Redesigning a three-helix minibinder for a winged helix-turn-helix regulator

The target is a winged helix-turn-helix transcriptional regulator from Streptomyces, a member of a broad family of DNA-binding proteins. The chain modelled here may be only one domain of it.

Target sequence: MSHSEHRRRPETNSAEVTSSTGKEPRDDIFTLNLRHALHILNGEWIPDVLVALADGPKQYTGLLGTIREKTHEDGWSETRHLYLQESVLNRTLRRLEREELVERHREPTFPYRARYQLTSAANELLTALTPLTEWPKHHADLVSRAQQAGHREQ

The binder is a 70-residue minibinder built from three helices, and most of its surface is acidic.

Starting binder sequence: MNELEKFLEEIDNEEDFEEFLEDVFYEFLDMFEEMEEEGGGSNEPEEEEEFLEELREEFKELYKEFKKAQ

Structure prediction before any mutation:
């Protein structure tokens, strides 16, 4: 039995925004969407905040403490920021709120505690990223050599 | 006793102070972002962040001094 299927349609709609074609991941839409996802995720503490909220809502101080308790050594920078400053978390949360990846719910009574939680879009984003997190595990030597090359250019 | 001192008096621990301070700075950041959108951009984002960090340290110092005087 032949495994050759018609994997291409007679017409290519690479400009069609709503089209999801698992068969043509390398078109212009793929590249544009990849760039969009990378831009959304581009922030020193963005992954940490998203992951810290993945198991449920947290008050601001709980979120800050959860992130600060984790090690942040990653092998890419000799002078890594190992301690999350409040001002940086404040801006990061404001950015995520404006991007509709995080919701802030302010309690009505003093001291007006803020609870933060992921939106459904953010949960979908984390789910979509899960297979990507496996890639470095399978290419650990490549990642290590890339880190070493980066240090030598410093 | 001014309004800030009334708020500080109600705070029993550092965690609640940090929650209160986050709420205050949320309003500052919201105001800065609205001004930037209306004005077409900020002058210097790094200078704004430095200002907010200095202001945060001033609030922390006021809290410490207020609680010592209690």
């Amino acid at each position: 039995m032949s495994h050759s299927e018609h994997r291409r349609r007679p017409e290519t709609n690479s400009a069609e925004v709503t089209s999801s074609t698992g068969k043509e991941p390398r078109d212009d839409i793929f590249t544009l969407n990849l760039r969009h996802a990378l831009h959304i995720l581009n922030g020193e503490w963005i992954p940490d905040v998203l992951v810290a909220l993945a198991d449920g809502p947290k008050q601001y101080t709980g979120l800050l403490g959860t992130i600060r308790e984790k090690t942040h050594e990653d092998g890419w920078s000799e002078t890594r920021h190992l301690y999350l400053q409040e001002s940086v978390l404040n801006r990061t949360l404001r950015r995520l709120e404006r991007e509709e990846l995080v919701e802030r719910h302010r309690e009505p009574t003093f001291p007006y505690r803020a609870r933060y939680q992921l939106t459904s879009a953010a949960n979908e984003l984390l789910t979509a990223l899960t297979p990507l997190t496996e890639w470095p595990k399978h290419h650990a030597d490549l990642v290590s050599r890339a880190q070493q090359a980066g240090h030598r250019e410093q | 006793m001014n309004e800030l001192e009334k708020f500080l008096e109600e705070i029993d621990n550092e965690e609640d102070f940090e929650e209160f301070l986050e709420d205050v700075f949320y309003e500052f950041l919201d105001m800065f972002e609205e001004m930037e959108e209306e004005g077409g951009g900020s002058n210097e984002p790094e200078e704004e962040e430095e200002f907010l960090e200095e202001l945060r340290e001033e609030f922390k110092e006021l809290y410490k001094e207020f609680k010592k005087a209690q």

The site on the target is rich in positive charge. One helix presents N90, R91, R94, E97 and R98, with E86, S87 and V88 close by. Strands add R104, R106, A114 and Y116, and a loop adds F110, P111, Y112 and R113. Y60 and T61 sit at another edge.

The starting binder met this surface mainly with its second helix, where D16, E22, D23, D30 and E33 all formed salt bridges with target arginines. Its first helix leaned on the target's F110, and its third reached R91, S87 and E86. Every structure and every verdict below is a computed estimate of interface quality, with no experiment behind it.

The first candidate carried R56->N. R56 sits on the binder's third helix, where it lay against the target's E86, a rare acidic spot in a basic site. Probably, the change left the binder holding the target less tightly, so the starting design remained the incumbent. N56 hardly reached E86. The likely reason is charge: arginine can attract a glutamate in a way that neutral, shorter asparagine cannot.

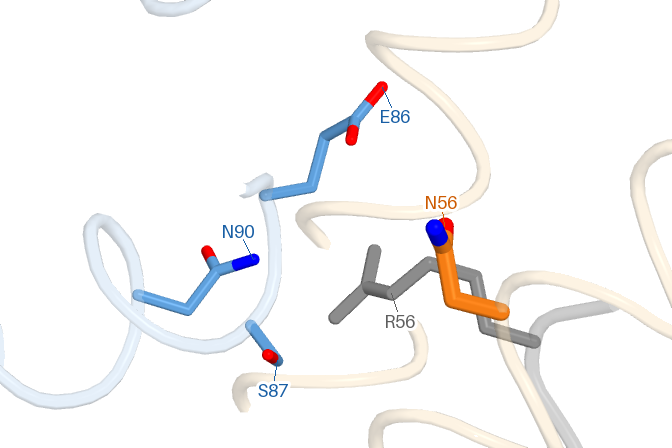
R56->N on the binder, with the old side chain in gray, the new one in orange and the target's E86, S87 and N90 in blue. Throughout, dashed lines are the polar contacts of just the one model drawn; only those that persist from model to model count as bonds in the text.

Next came E22->D, in the middle of the second helix. E22 packed against the target's Y60, formed a salt bridge with R104 and hydrogen-bonded to Y116. With the change installed, the binder was expected to prove far inferior, and the incumbent stayed. The model could not settle on a reliable placement for this candidate, so there are no new contacts to compare. Aspartate keeps the negative charge but is shorter, so reach is a plausible culprit.

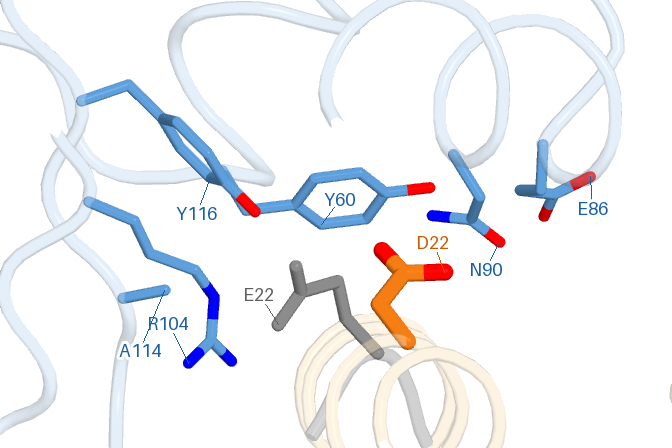
E22->D laid onto the earlier design's pose, near the target's Y60, R104 and Y116.

The third candidate was F7->Q, on the first helix, where F7 packed against the target's F110. It was evaluated for its effect on binding, and the predicted call was favorable, which made it the new incumbent. Q7 still rested on F110, so the local contact does not explain the gain. Elsewhere, the binder's R56 now formed a salt bridge with the target's E86, while K60 gave up its own link to that residue. The exchange may have helped, but that is only an inference.

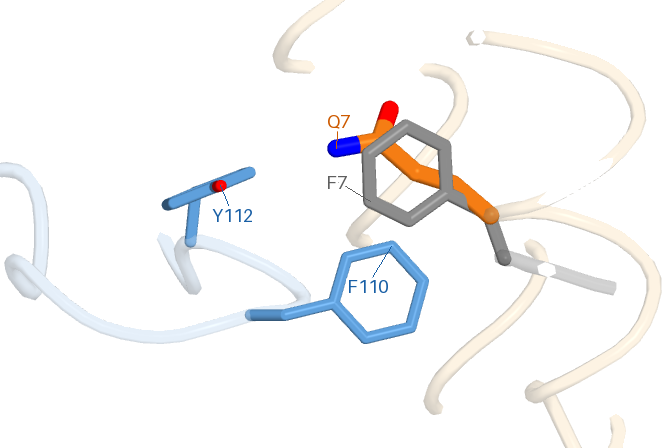
F7->Q on the binder's first helix, beside the target's F110 and Y112.

Two changes then arrived together: E10->R + E19->Q. In the incumbent, E10 only grazed the target's F110. E19, on the second helix, hydrogen-bonded to T61's side chain and to the backbone of Y60, T61 and A114, and packed on T61 and R113. Grafting the pair onto the incumbent was predicted to improve its grip on the target, and the double change was carried forward. R10 now packed against F110, and a positively charged side chain can sit favorably against an aromatic ring. Q19 kept its side-chain hydrogen bond to T61 and its packing, but lost the backbone hydrogen bonds. Neither change was tried alone, so the credit cannot be divided.

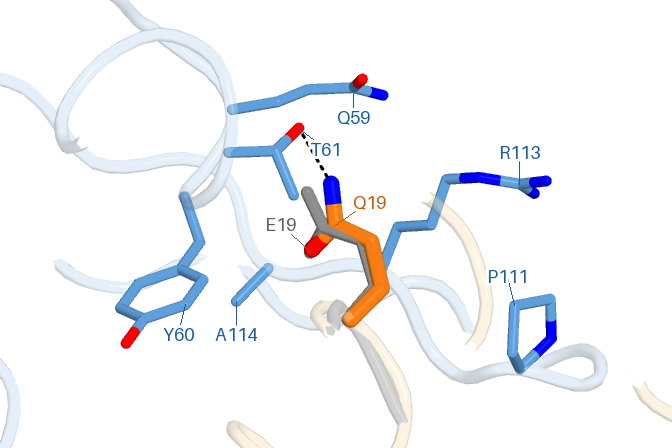
E19->Q, one half of the pair, near the target's Y60, T61, R113 and A114.

Attention moved to Y26->W, further along the second helix. Y26 hydrogen-bonded to the target's R94 and E97 and packed on both, as well as on R104. Probably, the change left the binder gripping less tightly, and the incumbent held. W26 kept the packing and added L93, but made neither hydrogen bond. Losing those polar contacts is the simplest explanation, since the larger ring brought plenty of surface.

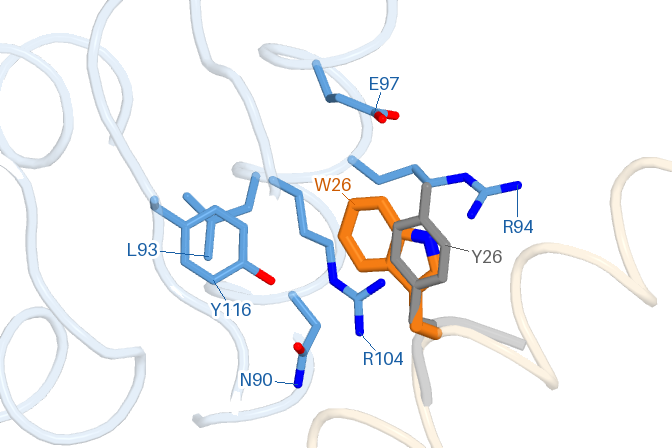
Y26->W on the second helix, among the target's L93, R94, E97 and R104.

The following candidate paired Y26->F + E33->R. Y26 had the contacts just described, and E33, two turns along, packed on the target's R94 and R98 and formed salt bridges with both. With the two changes installed, the binder was predicted to prove much the inferior one, and the incumbent was kept. F26 still packed on R94 and R104 but had no hydrogen bonds, while R33 sat close to R98, positive beside positive. Both losses fit the verdict, though the pair does not show which mattered more.

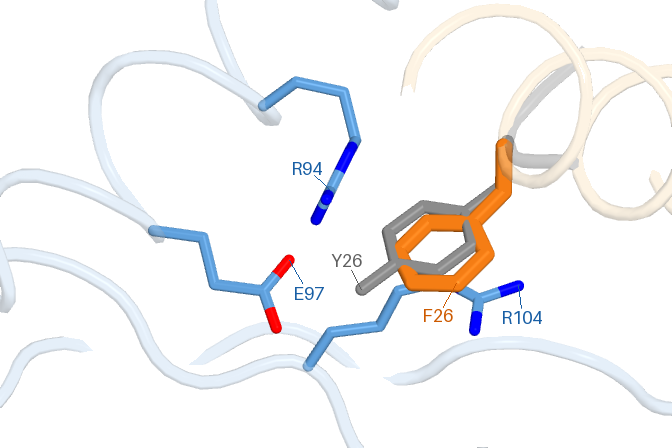
Y26->F, one half of the pair, with the target's R94, E97 and R104.

Another pair followed: D16->Y + E22->L. D16, near the start of the second helix, packed on the target's P111 and formed a salt bridge with R113. E22 still held R104, Y60 and Y116. The pair was evaluated for its effect on binding, and the predicted call was strongly unfavorable, leaving the incumbent in place. No dependable pose emerged, so the new contacts are unknown. Removing two acids that face target arginines is a reasonable suspect, but the two changes cannot be separated here.

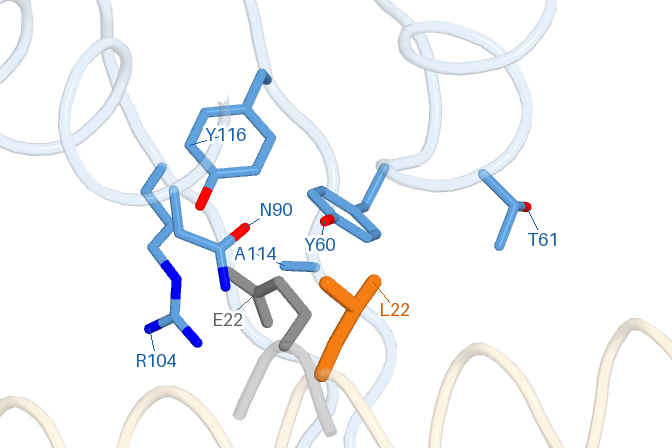
E22->L, one half of the pair, laid onto the earlier design's pose near the target's Y60, R104 and Y116.

E37->R tested the far end of the second helix, where E37 had no lasting contact with the target. Grafting it onto the incumbent was predicted to leave the grip essentially unchanged, and it was not carried forward. R37 touched nothing on the target either. Even a full reversal of charge seems to matter little at this distance from the site.

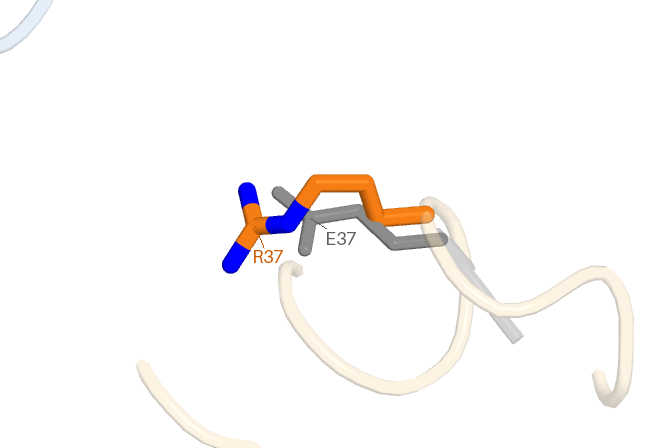
E37->R at the far end of the second helix, with no target residue close enough to draw.

Position 26 came up again with Y26->Q, which replaced the same tyrosine and its contacts with R94, E97 and R104. Probably, this left the binder holding the target far less tightly, and the incumbent survived. The model found no trustworthy placement. Glutamine is polar but has no aromatic ring, and the loss of that broad packing surface may be why it was predicted to do worse than tryptophan.

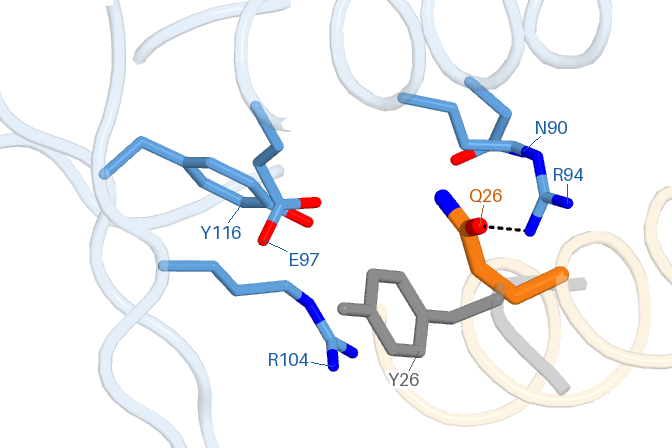
Y26->Q on the second helix, near the target's R94, E97 and R104.

The next candidate was E48->D, on the third helix, where E48 formed a salt bridge with the target's R91. With this change installed, the binder was predicted to prove far inferior, so the incumbent stood. D48 made no lasting contact. Shortening the acid probably put R91 out of reach, and nearby packing by the binder's F25 and L29 thinned as well.

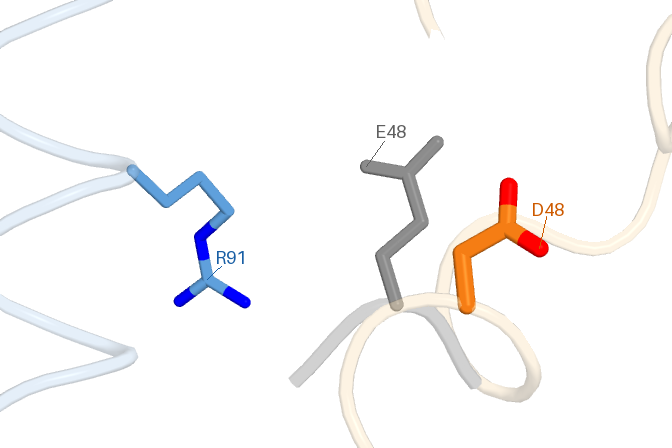
E48->D on the third helix, facing the target's R91.

Then Y26->W + E48->D were combined, bringing together two changes already seen separately at the R94 and E97 contacts and at the R91 salt bridge. The combination was evaluated for its effect on binding, and the predicted call was unfavorable, so the incumbent remained. W26 packed on L93, R94 and R104 without hydrogen bonds, and D48 again missed R91. The drop was judged milder than for E48->D alone, and the contacts do not explain why.

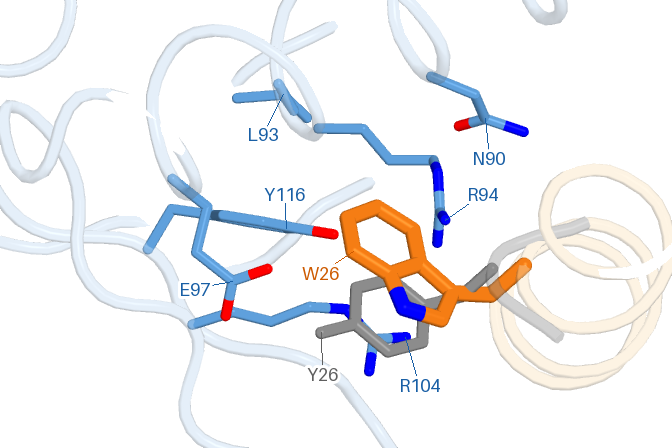
Y26->W, one half of the pair, among the target's L93, R94, E97 and R104.

D16->Y was now tried by itself, giving up the acid that packed on P111 and paired with R113. Grafting it onto the incumbent was predicted to loosen the grip severely, and the change was dropped. Y16 packed on the target's F110 and P111, but the salt bridge with R113 was gone. The added aromatic contact apparently did not make up for the lost charge pairing.

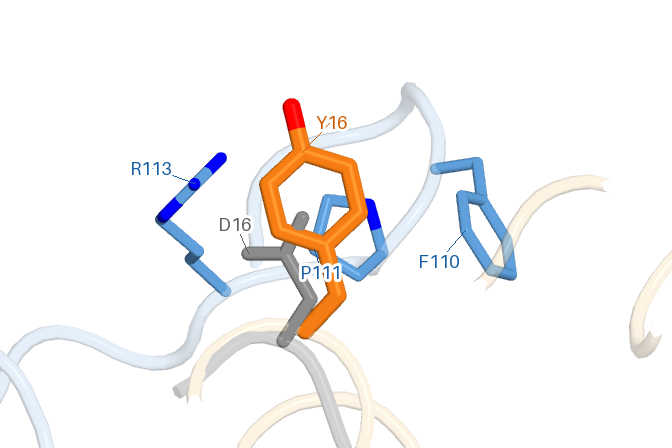
D16->Y near the start of the second helix, beside the target's F110, P111 and R113.

D30->I replaced another acid on the second helix, one that formed a salt bridge with the target's R94. Probably, this change left the binder gripping the target more tightly, and it became the new incumbent. I30 packed on R94 instead of pairing with it. The binder's E33 still formed a salt bridge with that arginine, so the charge at position 30 may have been dispensable, leaving room for a greasy contact to help.

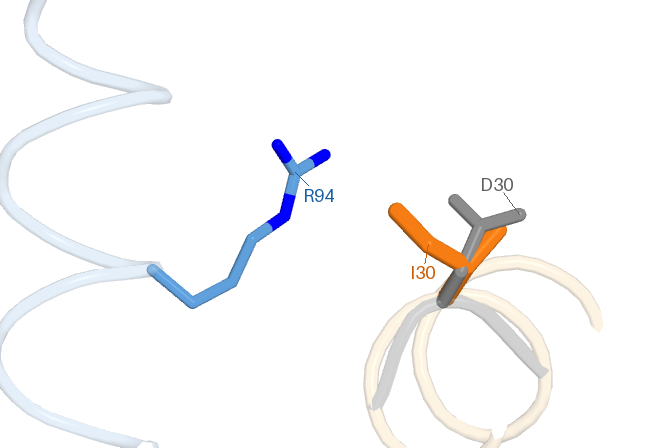
D30->I on the second helix, against the target's R94.

E48->Y returned to the third helix and the salt bridge with R91. With it installed, the binder was predicted to prove far inferior, and the incumbent was retained. Y48 found no steady partner on the target. As with aspartate at this position, the salt bridge with R91 vanished, and tyrosine has no negative charge with which to restore it.

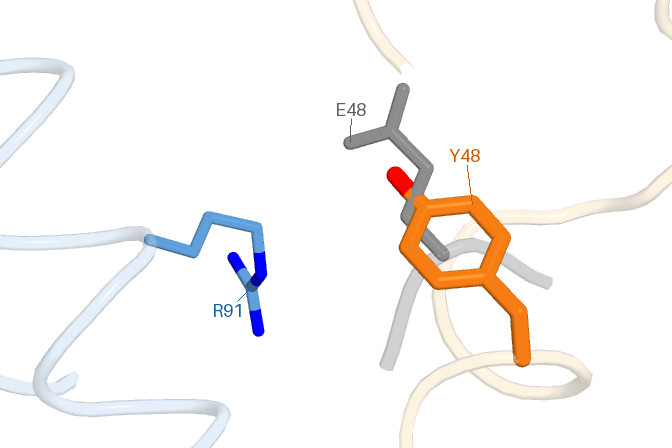
E48->Y on the third helix, facing the target's R91.

Its neighbor was changed in E49->V. E49 packed on the target's V88 and R91 and formed a second salt bridge with R91. The change was evaluated for its effect on binding, and the predicted call was unfavorable, so the incumbent stayed. V49 still packed on V88 but lost R91 altogether. A small greasy side chain suits V88, yet it cannot answer the arginine's charge.

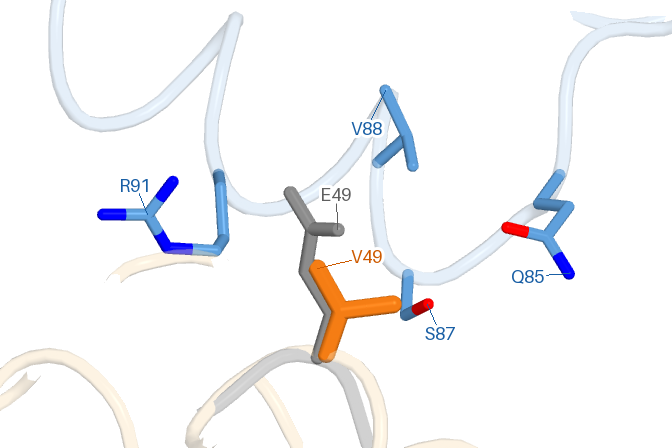
E49->V on the third helix, near the target's V88 and R91.

E27->Q changed a second-helix residue that had no steady contact with the target. Grafting it onto the incumbent was predicted to loosen the grip badly, and it was not adopted. The model gave no reliable pose. Since E27 was not touching the target beforehand, the contacts offer no explanation.

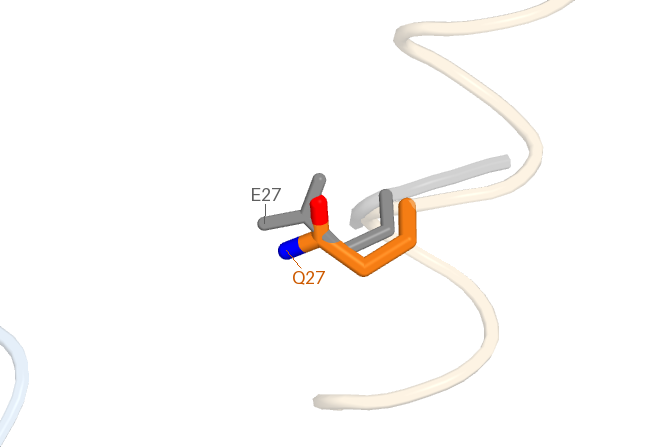
E27->Q laid onto the earlier design's pose, with no target residue close enough to draw.

The overall best is therefore the starting design with F7->Q, E10->R, E19->Q and D30->I, predicted to be far better than where it began.

Final binder sequence: MNELEKQLERIDNEEDFEQFLEDVFYEFLIMFEEMEEEGGGSNEPEEEEEFLEELREEFKELYKEFKKAQ

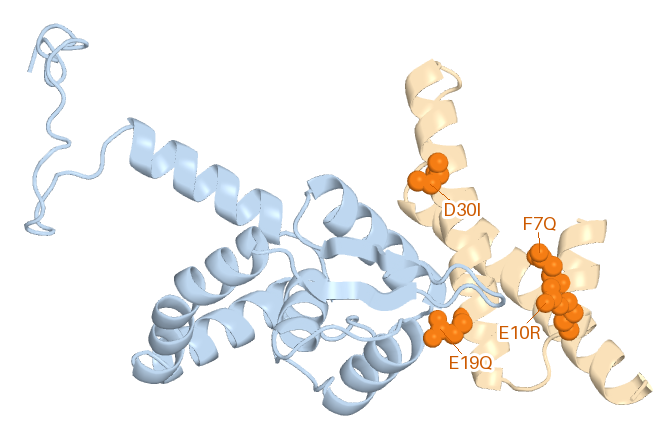
The final complex, with the target in pale blue, the binder in pale orange and the side chains that differ from the start as orange spheres.

What does this target want from a binder? Above all, the predictions favor well-placed acids facing its arginines. On the second helix, D16 pairs with R113 and E22 with R104. On the third, E48 and E49 both pair with R91. Length matters as well as charge: aspartate was predicted to be a poor stand-in for glutamate at 22 and 48.

Position 26 favors tyrosine, which combines an aromatic face with hydrogen bonds to R94 and E97. Tryptophan kept only the packing and was predicted to be weaker, and glutamine fared worse still. Phenylalanine was seen only alongside E33->R, so its own cost is uncertain, as is that of arginine at 33.

Not every acid is worth keeping. At 30, isoleucine against R94 was preferred while E33 still supplied the charge. Near the target's E86, the binder does better with a positive side chain, and R56 fills that role. Around F110, glutamine at 7 was favored over phenylalanine, while arginine at 10 and glutamine at 19 were favored only as a pair.

The things to avoid are shortened acids at the key salt bridges, aromatic or greasy replacements for D16, E48 and E49, and the assumption that a residue without contacts is free to change. E37 tolerated a swap, but E27 did not.